The target is a dioxygenase from the Terrabacteria group.

Target sequence: MTNQNVRGRRAGVLVQQPPPPAPGELPQTPREIEGPYFRLGAPMRSNLLEPGDKPELILSGRVLNEKGKPIPGAIVQIWTSDHAGNYDMVGYKYHGYQYTDAEGRYQFVTIIPGAYEPRKAKHIHVKVQGVSSPITTQLYIEGEPGNEEDDFYNPDLLVHCTVDENGVKHGTFDFVIKQVTEQENVTPESLAARVR

Starting minibinder sequence: GRRTLQELLDEARERLKAMVSDVVSDDEADQVIDSIEDVMGENDGNLLAEWVMEAVRRVGPDVYEKFQDKENNKALFAALAPLG

Predicted structure:
Amino acid sequence: MTNQNVRGRRAGVLVQQPPPPAPGELPQTPREIEGPYFRLGAPMRSNLLEPGDKPELILSGRVLNEKGKPIPGAIVQIWTSDHAGNYDMVGYKYHGYQYTDAEGRYQFVTIIPGAYEPRKAKHIHVKVQGVSSPITTQLYIEGEPGNEEDDFYNPDLLVHCTVDENGVKHGTFDFVIKQVTEQENVTPESLAARVR
Amino acid sequence: GRRTLQELLDEARERLKAMVSDVVSDDEADQVIDSIEDVMGENDGNLLAEWVMEAVRRVGPDVYEKFQDKENNKALFAALAPLG
């Protein structure tokens, strides 16, 4: 007996989306499949450029709770392919994490990753963790080809970009996550030990 | 619309068979993909690179040893690109 019946029974297993927002609250950031390339142990760094790279994308924003309040000390982690669409499965090229500052802000300096078959969109994998379980999602880059042709594309995950005089894209994206408990005394170090 | 997880796994299955035809049999490649689906189901649809290797280990020690090889490992992860 083949595994087709087992696969069919699991065909509807999708990334579970957050509930709709309560009245007056911001919608949580949509979730997306992690993919196969995430690896634990990435370095803490906001500048992801490799020797010889020039900046192509400056990605910034805030991590907010559903009431729009910034979450300081949240972990924001990204990983992307290189220009050729290949992921570094030996080291951590284009993979890093950082803690948000007192105003919930984060910033990465990086390249614009290459697309790869069948991922038509140039995309950025993300994990964000506040005081609760991490969320996993993907971001898309305004003005880059392939977004509309990618099966995973979600316009609510599009980074809106301006281009500076040197051709560098400046993209902003605010993450909205659930804050589980105000009484939980969680430090950035304890969160990093769970997600990194 | 959006493809289902099964459609993504079916595409990954075809890619794996094509990319590692000289490393493992088609049946072994099927078992690897089925094991990856099981691991994803156990983890709310998430997949970590170490969990890919756990899925391979579940198939058997011979298959696991083959995919620890650097070039075979790269082919495995390239085959999984449809999963995100």

All structures and outcomes here are predicted by computation, not measured in an assay.

With isoleucine in place of the binder's Arg2, the predicted binding outcome is a loss against the starting design, which remains the running best. From its loop, the arginine forms a salt bridge with target Glu32, rests against target Phe152 and hydrogen-bonds to that residue's backbone. Isoleucine keeps no lasting contact and the binder shifts on the target, probably because a hydrocarbon side chain can replace neither polar link.

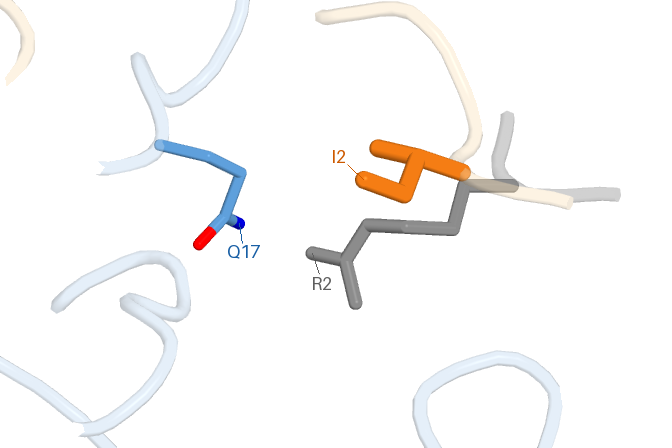
Isoleucine (orange) in place of Arg2 (gray), with target Gln17 (blue) and the old binder laid onto the new pose. The close-ups each come from a single predicted structure, whose polar contacts are dashed; some don't hold up in repeat predictions, and the text doesn't count them.

Upon substitution of isoleucine for Leu80, in the binder's fifth helix, the complex is predicted to form less readily, so leucine stays. Both side chains lie against target Pro36, and the contacts alone do not explain the loss. Isoleucine branches nearer the backbone, which may suit the helix less well.

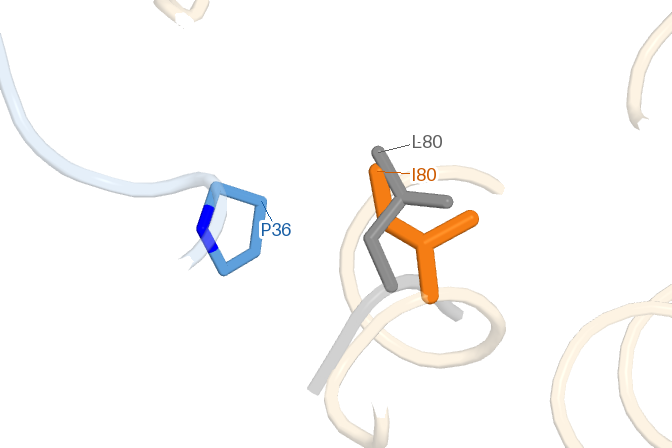
Isoleucine in place of Leu80, beside target Pro36.

The mutant with aspartate in place of Gly41, in the second helix, is modelled to grip the target more tightly and becomes the running best. Glycine has no regular partner on the target, whereas aspartate meets target Gly8 and Arg9. This target loop is rich in arginine, so a negative charge plausibly suits it, although no salt bridge is evident.

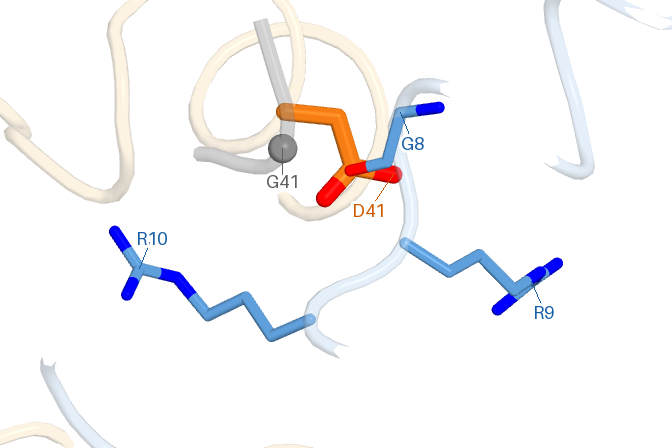
Aspartate in place of Gly41, with target Gly8, Arg9 and Arg10.

The predicted affinity conferred by threonine in place of Leu83 trails far behind that of the running best. Leucine, in the binder's terminal loop, only grazes target Ile33, Gly35, Pro36 and Phe152, yet with the smaller, more polar threonine the binder cannot be placed reliably. Such light contacts hardly account for so large a loss; the leucine, which is retained, may help shape the end of the chain.

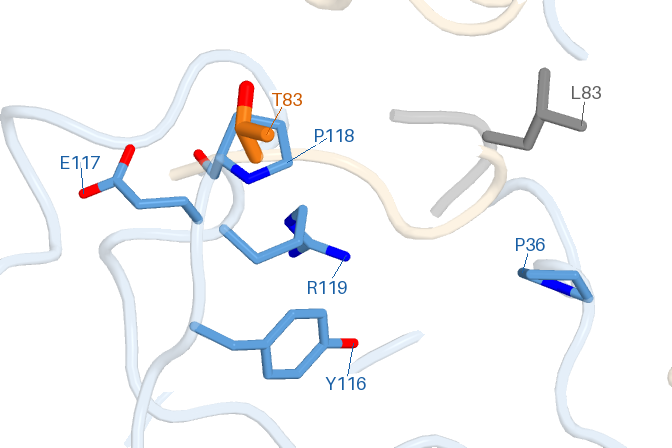
Threonine in place of Leu83, laid onto the earlier pose near target Pro36 and Tyr116 to Arg119.

For phenylalanine in place of Glu11, in the first helix, the computed binding outcome is a heavy loss, and the running best stands. Glutamate just brushes target Pro118, and the mutant has no well-defined position on the target. A bulky ring may be hard to accommodate there, but the contacts leave the cause open.

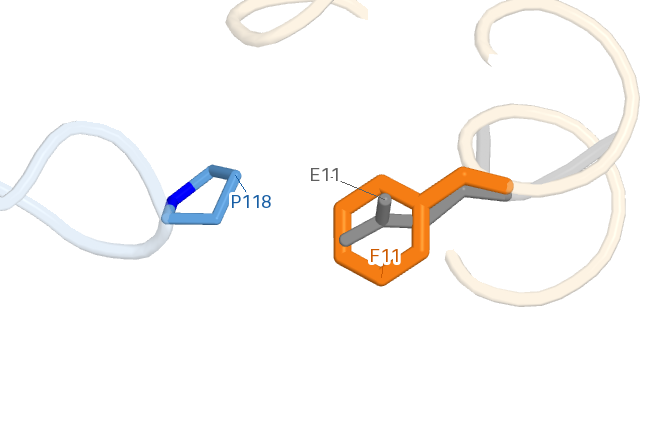
Phenylalanine in place of Glu11, superimposed on the earlier pose beside target Pro118.

With glutamine in place of Leu83, the complex is expected to form far less readily, and the substitution is dropped. The leucine's glancing contacts give way to an uncertain binding arrangement. Glutamine is longer than threonine and also fares badly, which suggests that reach cannot make up for lost hydrophobic character.

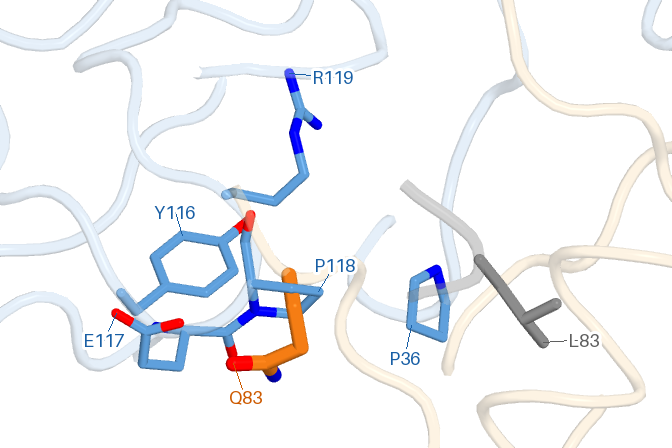
Glutamine in place of Leu83, laid onto the earlier pose near target Pro36 and Tyr116 to Arg119.

The binder with glutamine in place of Gly84, its C-terminal residue, is predicted to grip the target far less tightly, so glycine is kept. Glycine hydrogen-bonds through its backbone to target Arg119 and His125. Glutamine preserves the backbone bond to Arg119, bonds through its side chain to target Tyr116 and His125, and presses against all three as well as target Pro36 and Tyr37. Binder Ala49 also gains a backbone bond to target Pro36. More contacts need not mean a better fit: the side chain may crowd a site that suits bare backbone.

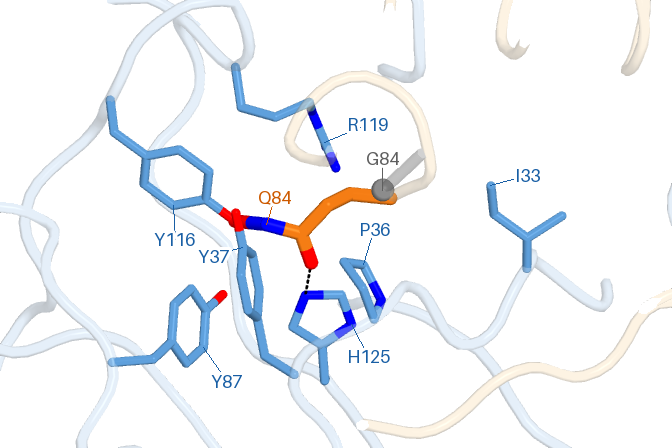
Glutamine in place of Gly84, among target Pro36, Tyr37, Tyr116, Arg119 and His125.

The modelled affinity with arginine in place of Leu83 falls far below that of the running best, which is unchanged. Where leucine sits lightly against a largely nonpolar patch, arginine leaves the binder without a dependable placement. Small polar, longer polar and charged replacements all do badly, pointing to a need for leucine's shape or hydrophobicity.

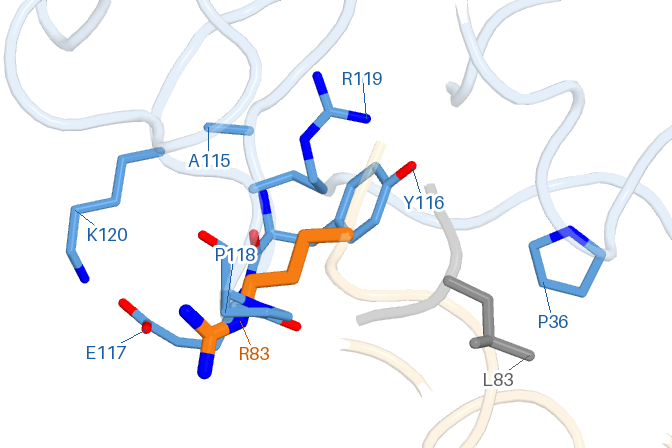
Arginine in place of Leu83, laid onto the earlier pose near target Pro36 and Ala115 to Lys120.

Methionine in place of Leu80 gives a predicted loss in binding and is set aside. It lies against target Pro36 as leucine does, but contacts move elsewhere. Binder Leu5 and Glu11 pick up target Val6 and Pro118 respectively, while binder Leu8 and Leu48 let go of target Leu14 and Leu40, and binder Leu47 loses its backbone hydrogen bond to target Glu34. Taken with the isoleucine result, this suggests that position 80 depends on shape as well as hydrophobicity.

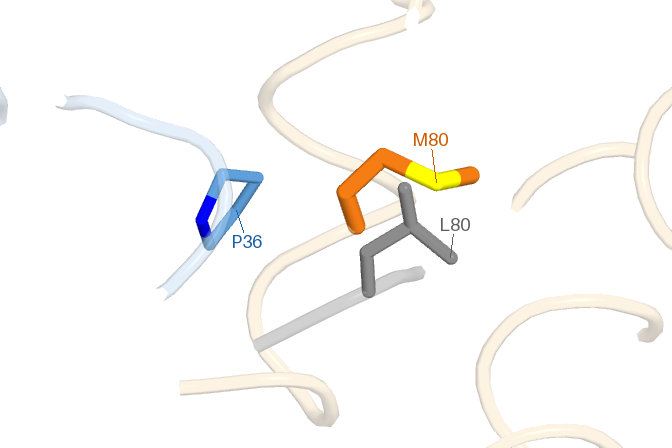
Methionine in place of Leu80, beside target Pro36.

Upon substitution of valine for Pro82, in the terminal loop, the modelled complex forms about as readily, and the running best keeps proline. Either residue rests on target Pro118, so a small nonpolar side chain seems sufficient. New contacts from binder Arg15 to target Pro118 and from binder Phe77 to target Pro36 bring no clear benefit.

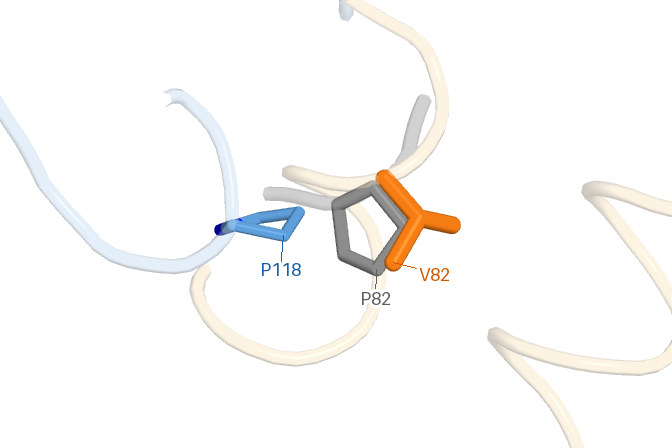
Valine in place of Pro82, beside target Pro118.

The mutant with lysine in place of Ala78, in the fifth helix, is predicted to hold the target more tightly and becomes the running best, carrying Asp41 with it. Alanine makes no consistent contact, and lysine only skims target Tyr37 and Asn86. A long, charged side chain may suit this rim of the interface, but contacts so faint do not establish why it helps.

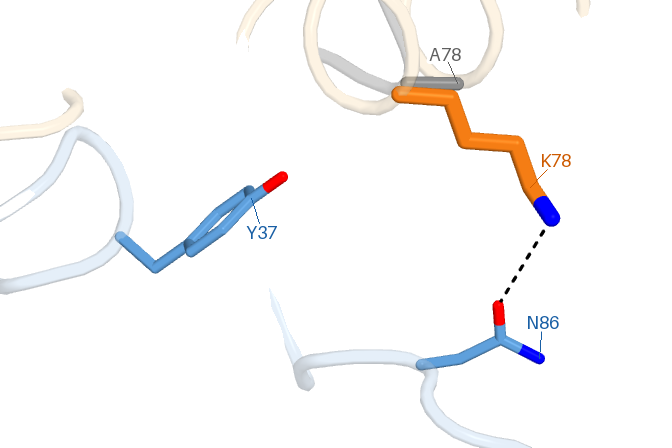
Lysine in place of Ala78, with target Tyr37 and Asn86.

The computed affinity conferred by isoleucine in place of Leu8, in the first helix, roughly equals that of the running best, so leucine remains. Both isomers nestle against target Leu14 and Phe152. Unlike position 80, this hydrophobic site appears indifferent to where the side chain branches.

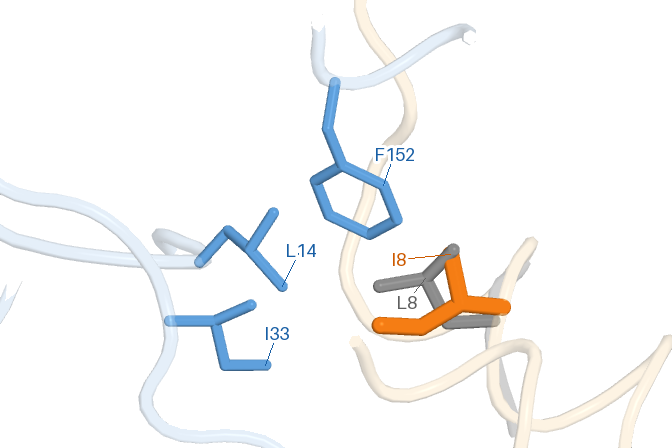
Isoleucine in place of Leu8, with target Leu14, Ile33 and Phe152.

For leucine in place of Gly84, the predicted binding outcome is a large loss, and glycine again stays. Glycine's backbone bonds to target Arg119 and His125 give way to a complex with no trustworthy geometry. Since polar glutamine and nonpolar leucine are both costly, the likely problem is having a sizeable side chain at all, through crowding or reduced backbone freedom.

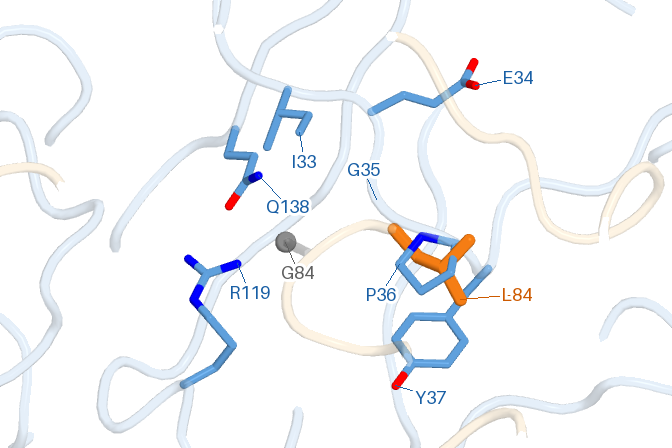
Leucine in place of Gly84, laid onto the earlier pose near target Ile33 to Tyr37, Arg119 and Gln138.

With serine in place of Leu48, in the loop before the third helix, the complex is predicted to form more readily, and this mutant becomes the running best. Serine keeps leucine's contact with target Phe38 and makes a backbone hydrogen bond to target Glu34, which leucine has in the starting design but lacks by this stage. Nearby, binder Asn46 meets target Glu34, while binder Glu50 meets target Arg39 and hydrogen-bonds to the backbone of target Leu40. The smaller residue may let the whole segment settle closer.

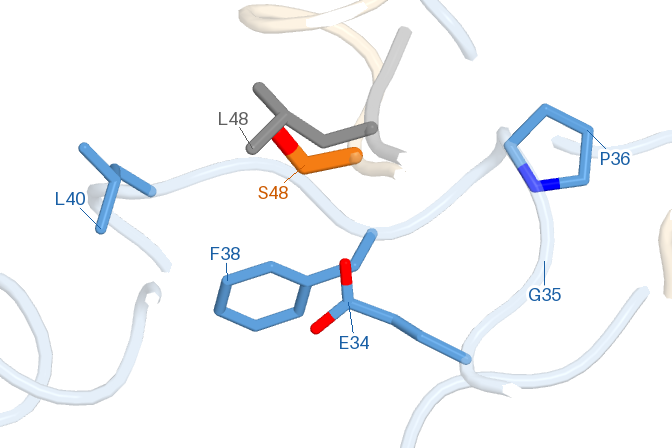
Serine in place of Leu48, with target Glu34, Gly35, Pro36, Phe38 and Leu40.

The binder with asparagine in place of Asp44, in the same loop, is expected to grip the target about as tightly, and the substitution is not carried forward. Aspartate's backbone hydrogen bond to target Arg10 dwindles to a passing touch. Neither that bond nor the negative charge seems essential.

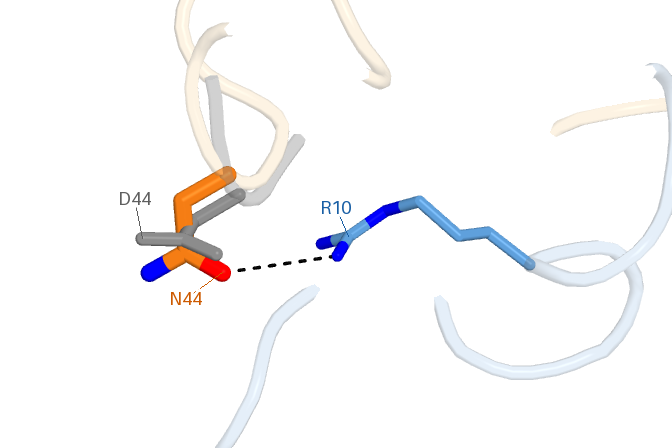
Asparagine in place of Asp44, beside target Arg10.

The predicted affinity with valine in place of Gly45 is about level with that of the running best, which keeps glycine. This loop glycine lies just within reach of target Arg10, Leu14 and Ile33, whereas valine sits against target Val15 and Ile33. However, binder Asp34 parts from target Arg7 and binder Glu50 from target Arg39 in their packing, so gains and losses may cancel.

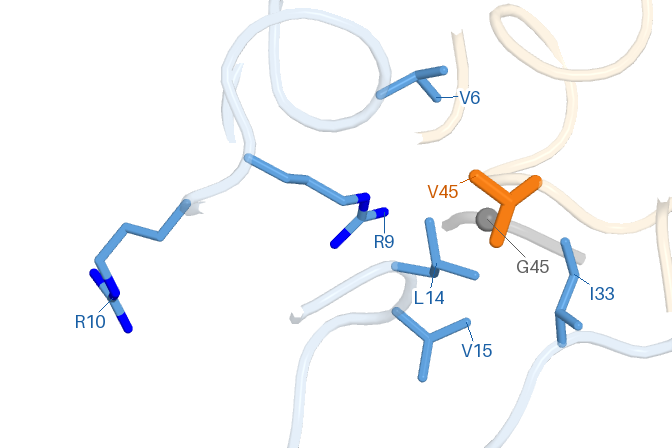
Valine in place of Gly45, with target Arg10, Leu14, Val15 and Ile33.

With methionine in place of Val52, in the third helix, the computed binding outcome is a loss, and valine is retained. Valine lies against target Pro36, which methionine scarcely meets. Binder Met40 gains a contact with target Ile33, but packing is lost between binder Glu50 and target Leu40 and between binder Phe77 and target Pro36. The longer side chain probably disturbs the fit around the proline.

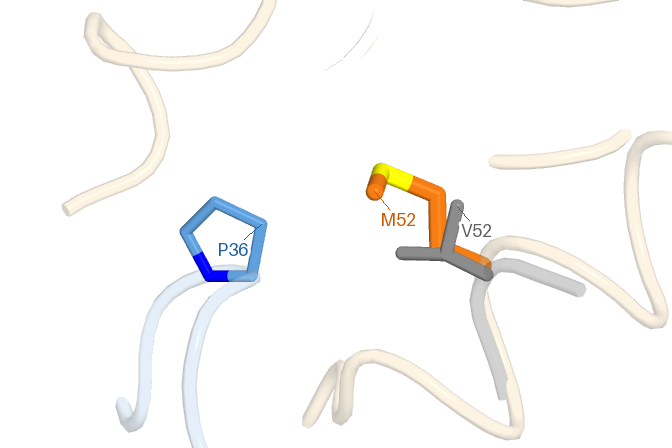
Methionine in place of Val52, beside target Pro36.

The best design of the series combines Asp41, Ser48 and Lys78. It ranks far above the start in predicted binding, and its interface is modelled with confidence.

Its sequence: GRRTLQELLDEARERLKAMVSDVVSDDEADQVIDSIEDVMDENDGNLSAEWVMEAVRRVGPDVYEKFQDKENNKALFKALAPLG

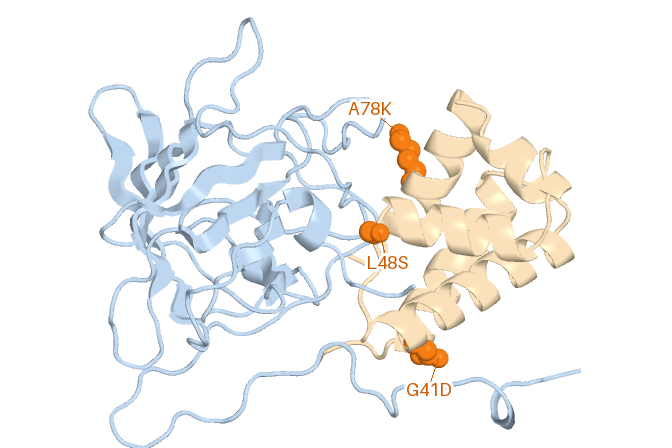
The whole final complex, with the target pale blue, the binder pale orange and the side chains that differ from the start as orange spheres.

The predictions favor a binder that fits closely around the target loop from Glu34 to Leu40. Binder residues 47 to 49 hold it through backbone hydrogen bonds, with small serine preferred to leucine at 48. Binder Leu47, Val52, Phe77 and Leu80 surround target Pro36, where nonpolar shape appears to matter: methionine at 52 or 80 and isoleucine at 80 are all disfavored.

At the binder's C-terminus, the predictions favor leucine at 83 and glycine at 84, whose backbone bonds to target Tyr116, Arg119 and His125. Near the N-terminus they favor arginine at 2, paired with target Glu32. Aspartate at 41, which lies against target Arg10 in the best design, and lysine at 78 both help, while positions 8, 44, 45 and 82 tolerate the substitutions tried. The changes most to be avoided are a polar or charged residue at 83, a sizeable side chain at 84 and phenylalanine at 11, even though the original residues at 11 and 83 make only slight contact with the target.